Student: The target is a bacterial PIN domain-containing protein: MILVDTNIIIDFWKQPSEKYKKVFMNEDIAICGIVIAELIHGAKTEKEIKKIIEALDCFTFLNISEKDWFEIGKLLNKLKNKGLNFPFQDGVLSYLAIKNNFAIWTNDKHFDLIQKNIQKLKIYKID

The starting design is a 66-residue minibinder: SMDTTGYNFKFPWLDPNGDLVDLWTDKDFTAFKYLSPDDGEIYVVPPTDELIKKGKEARDRFLDFQ

Structure prediction before any mutation:
């Protein structure tokens, strides 16, 4: 299963491509609360918020429990002790991907550096 | 709405009490699974023609968002 980064969805909605469309149609896709929150934060109207929520109903949704927040904090602390400071949202996505053995679909180079330090992290490469 | 396990398909990320749950499906919408926060049990809703149709309609809204 593929855990998708917010910017992949934003880029697809701005400029739909057949390559991205094939992935969304042919792969099992998951999102988490970070992705939902970021998409809603970028919305301009309540009507757009409703449209976003209704468009996301087709995906697996990964909830974040109290235990998960504790483990995300530990993950980010471990990376910091290696001299690596990542945005909090990158830690959330990385943790969820590792926990569920999913591949992250993203264009963000931060995840390549995280993977170098946490080899269990899988990155989905289109093509 | 589907009431086979107390599941309300009106908003598939919510249990009957309105709490967010992990909701798992697949590209063909062959099943829906959620972990209830109330009792910690995994509930499976087998596919019906209505559930598959709702899943496909949601994907169409995603693909045709603009």
């Amino acid at each position: 299963m593929i855990l998708v980064d917010t910017n992949i969805i934003i880029d697809f909605w701005k400029q739909p491509s057949e390559k991205y469309k094939k992935v969304f149609m042919n792969e099992d896709i998951a999102i988490c609360g970070i992705v939902i929150a970021e998409l809603i934060h970028g919305a301009k109207t309540e009507k757009e918020i409703k449209k976003i929520i209704e468009a996301l109903d087709c995906f697996t949704f990964l909830n974040i429990s109290e235990k998960d927040w504790f483990e995300i904090g530990k993950l980010l602390n471990k990376l910091k002790n290696k001299g690596l400071n990542f945005p909090f949202q990158d830690g959330v996505l990385s943790y969820l991907a590792i926990k569920n053995n999913f591949a992250i679909w993203t264009n963000d180079k931060h995840f390549d550096l995280i993977q170098k330090n946490i080899q269990k992290l899988k990155i989905y490469k289109i093509d | 709405s589907m009431d086979t396990t107390g599941y309300n398909f009106k908003f598939p990320w919510l249990d009957p009490n309105g709490d967010l749950v992990d909701l798992w499906t697949d590209k063909d919408f062959t099943a829906f699974k959620y972990l209830s926060p109330d009792d910690g049990e995994i509930y499976v809703v087998p596919p019906t023609d209505e559930l598959i149709k709702k899943g496909k309609e949601a994907r169409d809204r995603f693909l045709d968002f603009q």

Where do they meet?

Tutor: The site is mostly helical. Binder F62, L63 and F65 cover a hydrophobic patch that includes target F12, W13, F24, M25 and A55, while the binder's strands lie near target D57 through F61. All structures and outcomes here are computed, not measured.

Student: The first step is L23Q/A58P. What happens?

Tutor: It ranks far worse than the start, our initial baseline. Binder L23 only grazes target T60 and F61, while A58 rests against target D57 and C58. The variant has no reliable placement. Proline may disrupt the helix carrying binder F62, though the changes aren't separated.

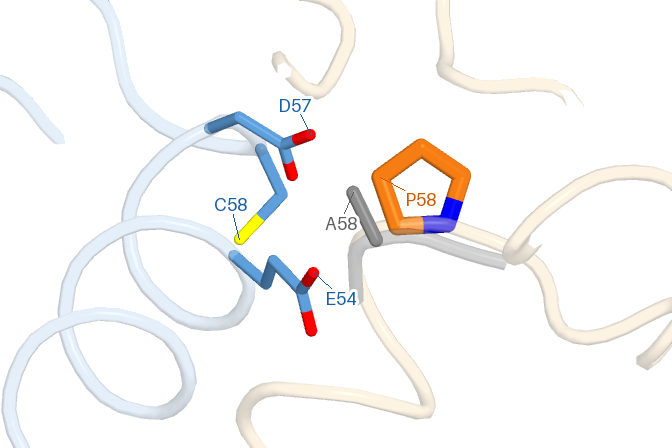
A58P near target E54, D57 and C58, with the old side chain gray, the new one orange and the target blue. These views use one predicted model apiece and draw its polar contacts as dashes; the text goes by what most predictions agree on, which may be fewer bonds.

Student: What about W13Y, in the binder's first strand?

Tutor: It is predicted to be strongly beneficial and becomes the baseline. The tryptophan lies against target I36, L56 and F61, whereas the tyrosine makes no lasting contact. The binder shifts, losing contacts that include T25's backbone hydrogen bond to target T60. In exchange, its G6 backbone hydrogen-bonds to target D28, and its N8 to D28 and the E27 backbone. Removing the bulky ring may allow a better seating.

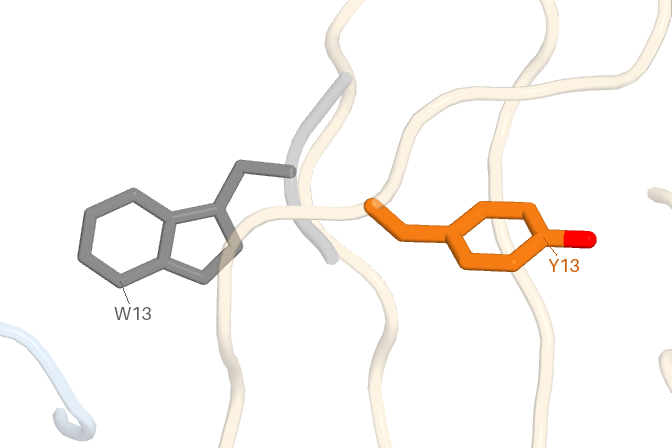
W13Y, with the old binder superimposed on the new pose.

Student: And F65M/Q66M, at the binder's tail?

Tutor: That ranks worse. M65 keeps the ring's neighbours, target W13, K51, I52 and A55, but loses the backbone hydrogen bond to K51. Position 66 hardly reaches the target either way. A flat ring may fit better than a flexible chain.

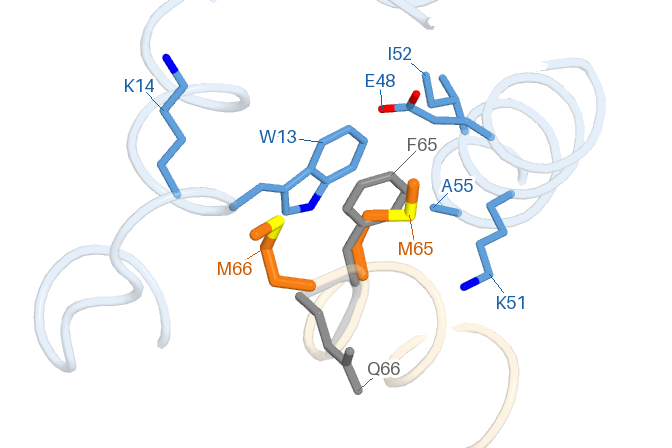
F65M/Q66M with target W13, K51, I52 and A55.

Student: How does K27L/F62E fare?

Tutor: It is expected to be a much weaker binder. Binder K27 leans on target N26 from a loop, while F62 nestles among target I9, F12, W13, F24, A55, L56 and F59. No dependable complex emerges for the variant. Burying a carboxylate in that oily pocket is probably costly, although K27L may contribute.

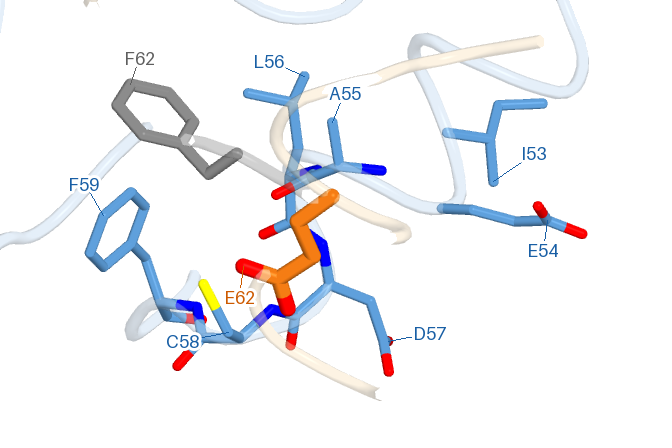
F62E overlaid on the earlier pose, near target A55, L56 and F59.

Student: What does F9I/F65Y do?

Tutor: It is predicted to be deleterious. Binder F9, in the first strand, covers target M25, C58 and F59, but isoleucine just brushes C58. Binder N8 also trades its hydrogen bond with target D28 for one with the M25 backbone. Y65 retains the old contacts, so I suspect the lost ring at position 9.

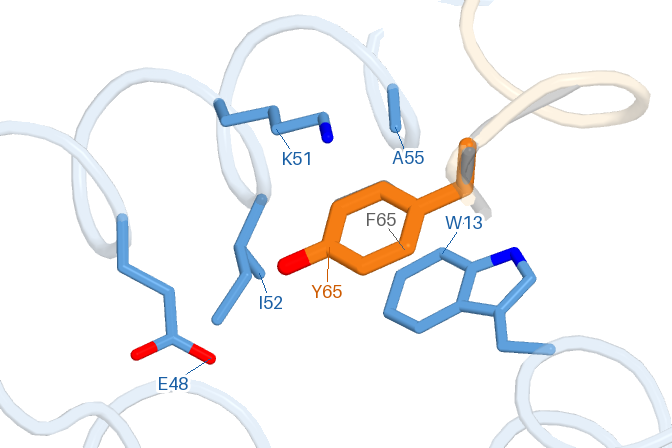
F65Y beside target W13, K51, I52 and A55.

Student: And K10M by itself?

Tutor: It is expected to reduce affinity sharply. Binder K10 forms a salt bridge with target D57, hydrogen-bonds to its backbone, and pairs backbone to backbone with C58. Methionine still touches both residues but loses those bonds, and binder W24 leaves target T60. This strand position seems to need the positive charge as well as the length.

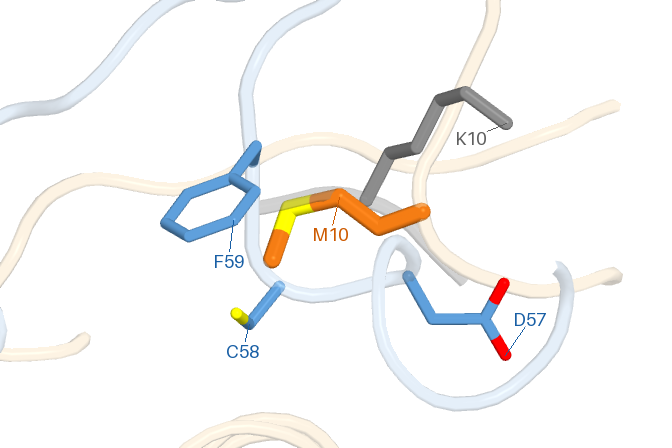
K10M near target D57, C58 and F59, with the old binder superimposed on the new pose.

Student: What comes of K27S/L63M?

Tutor: It ranks far worse. In the baseline, binder K27 meets target N26, and the helix residue L63 sits against target F12, K21 and M25. The variant can't be placed with confidence, so contacts don't tell us which change matters.

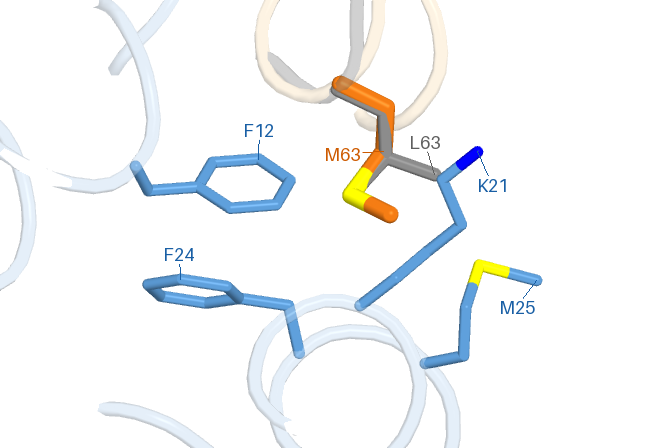
L63M with target F12, K21, F24 and M25.

Student: How about R61F/Q66M?

Tutor: That is predicted to be strongly deleterious. Binder R61, on the helix, skims target E54 and A55. Phenylalanine settles against both and K51, while M66 presses closer to target W13. The added packing doesn't explain the result, but it shows that more contact needn't rank higher.

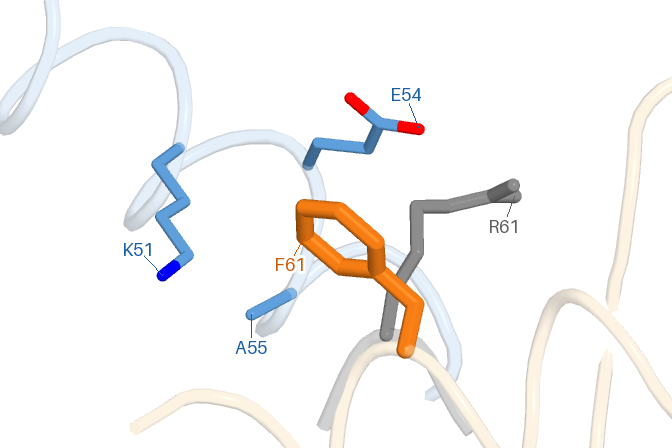
R61F beside target K51, E54 and A55.

Student: And T4H/F62Y?

Tutor: It is expected to be a far weaker binder, and its placement is uncertain. Binder T4, in a loop, only brushes target M1, D28 and T60, whereas F62 fills the hydrophobic pocket. The added hydroxyl is the likelier cause, though this pair can't establish that.

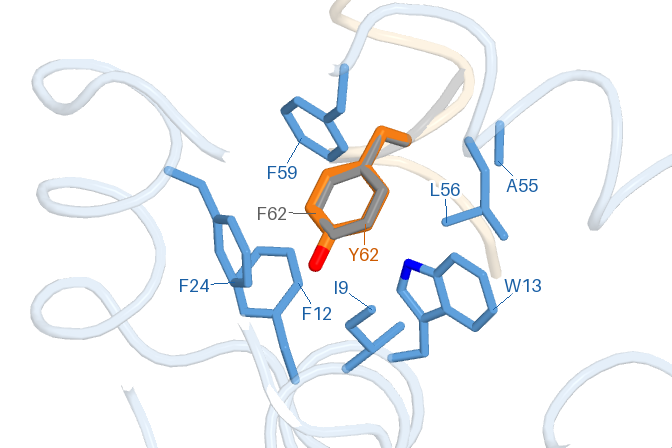
F62Y among target I9, F12, W13, F24 and F59.

Student: F9L/F62M keeps both positions hydrophobic. What happens?

Tutor: It ranks much worse. L9 keeps target C58 but gives up M25 and F59. M62 stays in the pocket without reaching target I9, A55 or L56, and binder N8 loses its hydrogen bond to target D28. Both replacements appear to fill their spaces less completely.

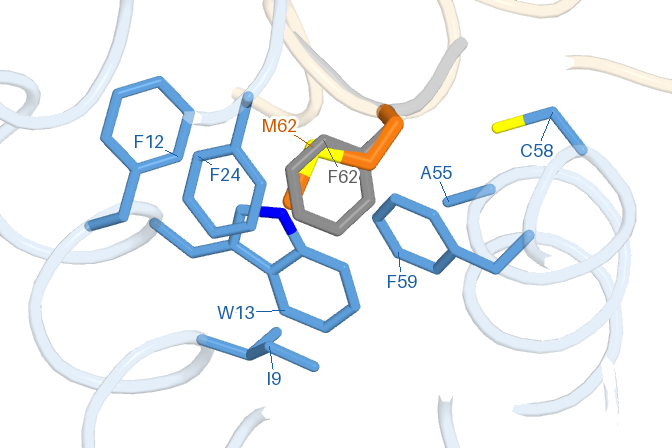
F62M among target F12, W13, F24 and F59.

Student: What about F9M/F62L?

Tutor: That is expected to reduce affinity greatly. The rings it replaces both touch target F59, and without them no convincing arrangement is found. Hydrophobicity alone apparently can't substitute for their shape.

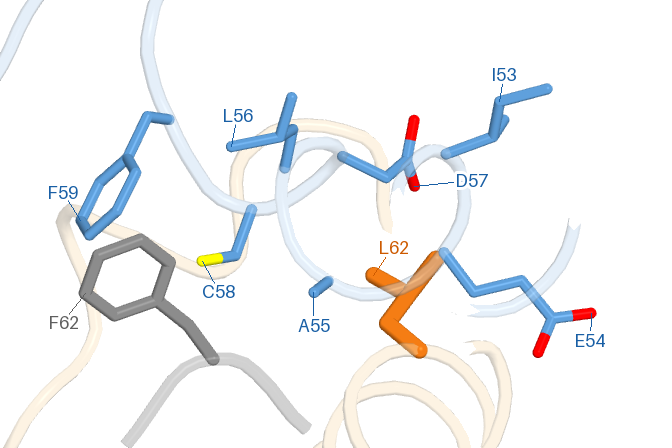
F62L overlaid on the earlier pose, near target A55, L56 and F59.

Student: And T25V/I42T?

Tutor: It ranks better and becomes the baseline, with W13Y retained. These binder positions, in the second and fourth strands, have no persistent target contact before or after, so contacts don't explain the gain. An effect on the binder's own sheet is possible.

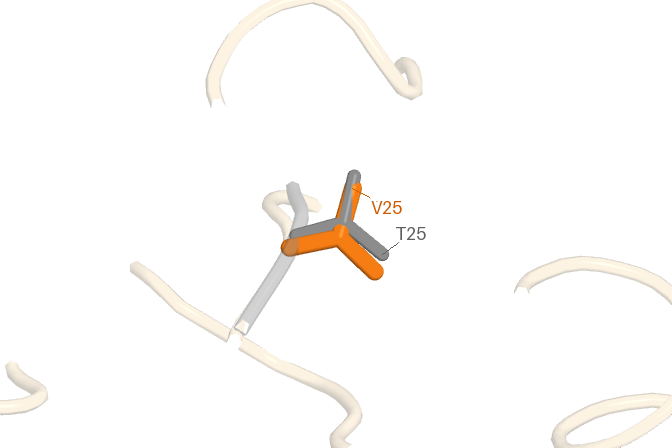
T25V in the binder.

Student: What does Y7S do?

Tutor: It is predicted to be neutral and isn't kept. Either residue in this binder loop only grazes target D28, suggesting the ring contributes little.

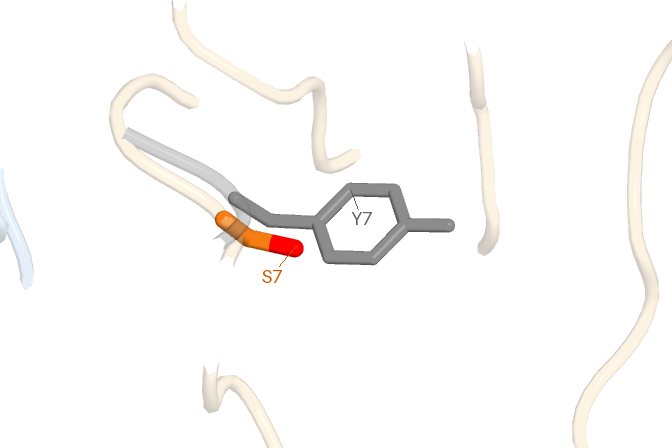
Y7S in the binder.

Student: And L14T/Y43K?

Tutor: It ranks about the same, so the baseline stands. Neither strand position engages the target steadily, with the old side chains or the new, which may explain the tolerance.

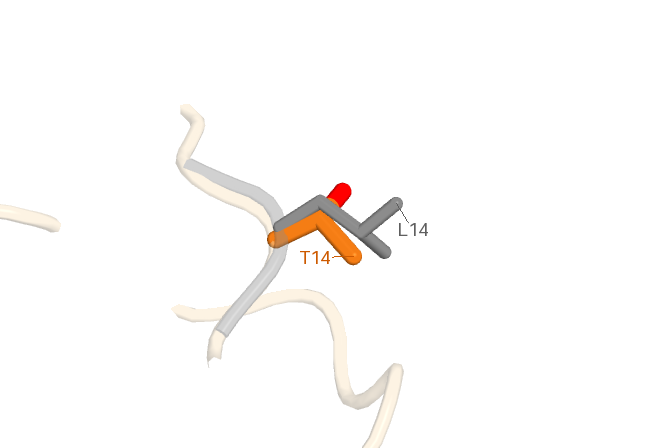
L14T in the binder.

Student: How does F62Y do alone?

Tutor: It is predicted to be strongly deleterious. Tyrosine keeps the same pocket neighbours and the backbone hydrogen bond to target W13, so lost contacts aren't the explanation. I infer that the hydroxyl crowds the pocket or is buried without a partner. Either way, this change needs no help from T4H to lower the ranking.

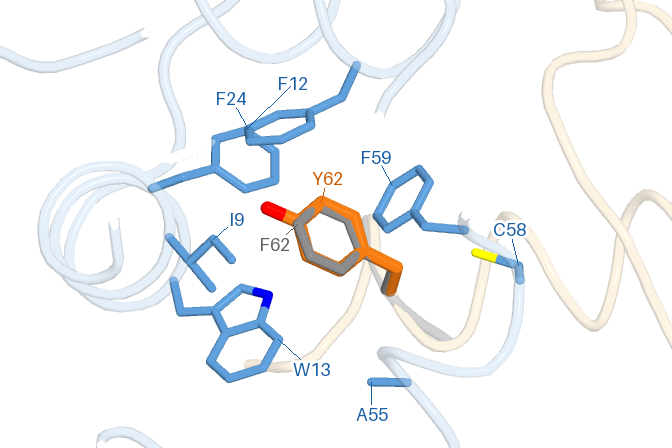
F62Y surrounded by target I9, F12, W13, F24 and F59.

Student: What about W24Y/Y43K?

Tutor: It is expected to enhance affinity, and both changes join the baseline. Binder W24, in the second strand, rests on target T60, which tyrosine only skims. Binder K10 gains packing against target F59, while position 43 stays out of contact. Since Y43K is neutral alongside L14T, the smaller ring may be what helps, but W24Y isn't tested alone.

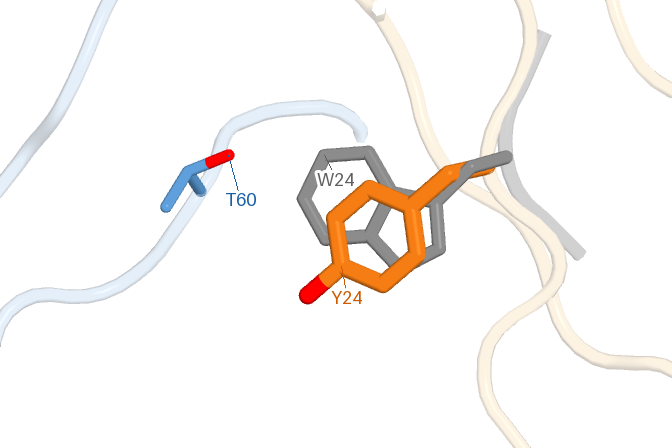
W24Y beside target T60.

Student: And K10S/K27M?

Tutor: It ranks far worse. S10 preserves the backbone pairing with target C58 but loses the salt bridge and hydrogen bond to D57, along with packing on C58, F59 and T60. Binder N8 and F9 also lose hold of target N26 and M25, respectively. M27 still meets N26, so, as with K10M, the missing lysine at position 10 looks responsible.

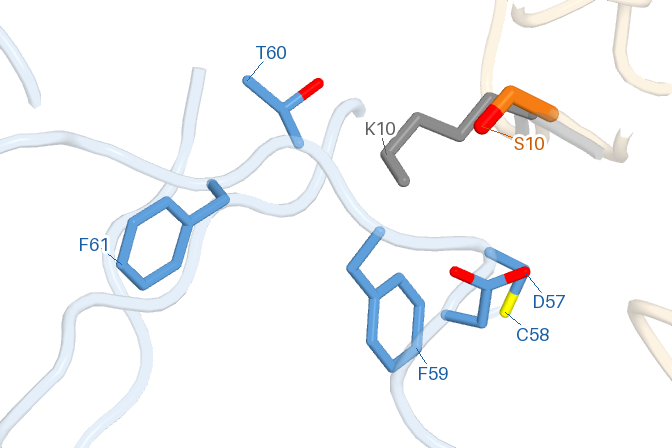
K10S near target D57, C58, F59 and T60.

Student: What happens with G6N/F62S?

Tutor: It is expected to be a much weaker binder, with no trustworthy placement. Serine is small and polar, so it would leave F62's pocket largely empty. Replacing the loop glycine might also disturb its backbone hydrogen bond to target D28.

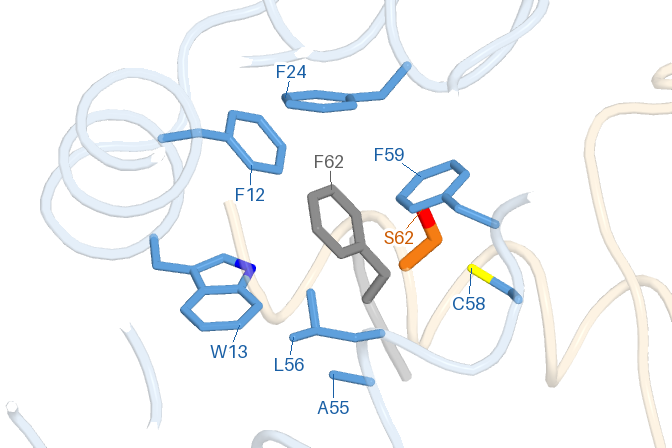
F62S overlaid on the earlier pose, among target F12, W13, F24 and F59.

Student: And F9L/F62L?

Tutor: That is predicted to be highly deleterious. L9 retains only target C58. L62 touches target W13, F24, C58 and F59 but no longer I9, F12, A55 or L56. Binder N8 swaps its hydrogen bonds with target N26, E27 and D28 for one to the M25 backbone. The leucines seem too small to stand in for the rings.

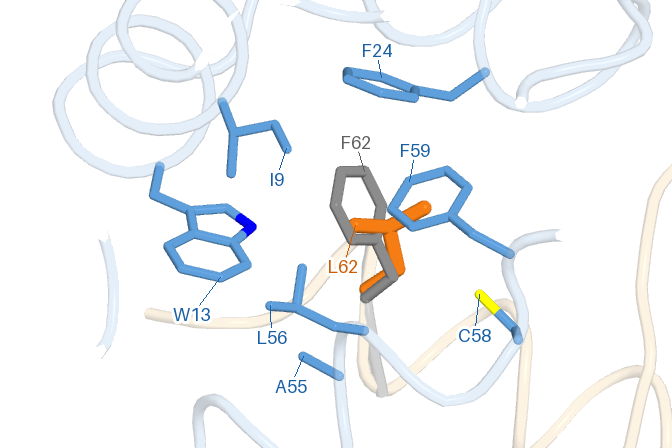
F62L among target W13, F24, C58 and F59.

Student: Which design comes out best overall?

Tutor: The one carrying W13Y/W24Y/T25V/I42T/Y43K, which ranks far better than the start and has a confidently predicted interface: SMDTTGYNFKFPYLDPNGDLVDLYVDKDFTAFKYLSPDDGETKVVPPTDELIKKGKEARDRFLDFQ

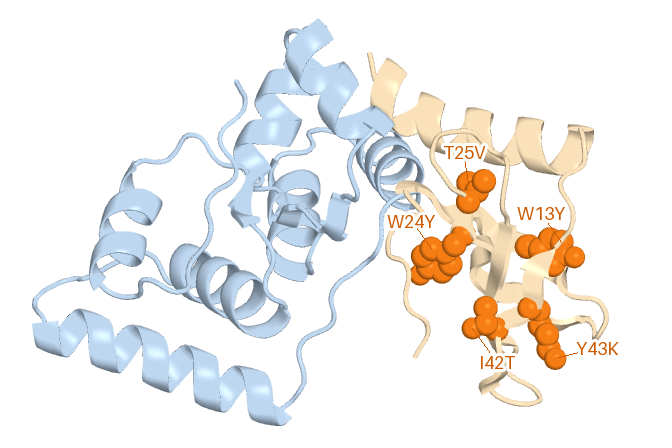
The final complex, with the target pale blue, the binder pale orange and side chains that differ from the start as orange spheres.

Student: So what does this target want from a binder?

Tutor: The predictions favor phenylalanine at binder position 62, in the pocket around target F12, W13, F24 and F59, and lysine at 10, pairing with target D57. Binder F9, L63 and F65 extend the hydrophobic surface, though the evidence for those side chains comes from paired changes. Binder G6 and N8 supply hydrogen bonds along the target's N26 to D28 loop.

They argue against removing K10's charge, adding even a hydroxyl to F62, or trading the interface rings for aliphatic chains, and probably against proline in the helix. The predicted gains come at positions that end up with little or no target contact, most clearly with tyrosine replacing tryptophan at binder position 13. That favors preserving the anchors and varying the strands around them.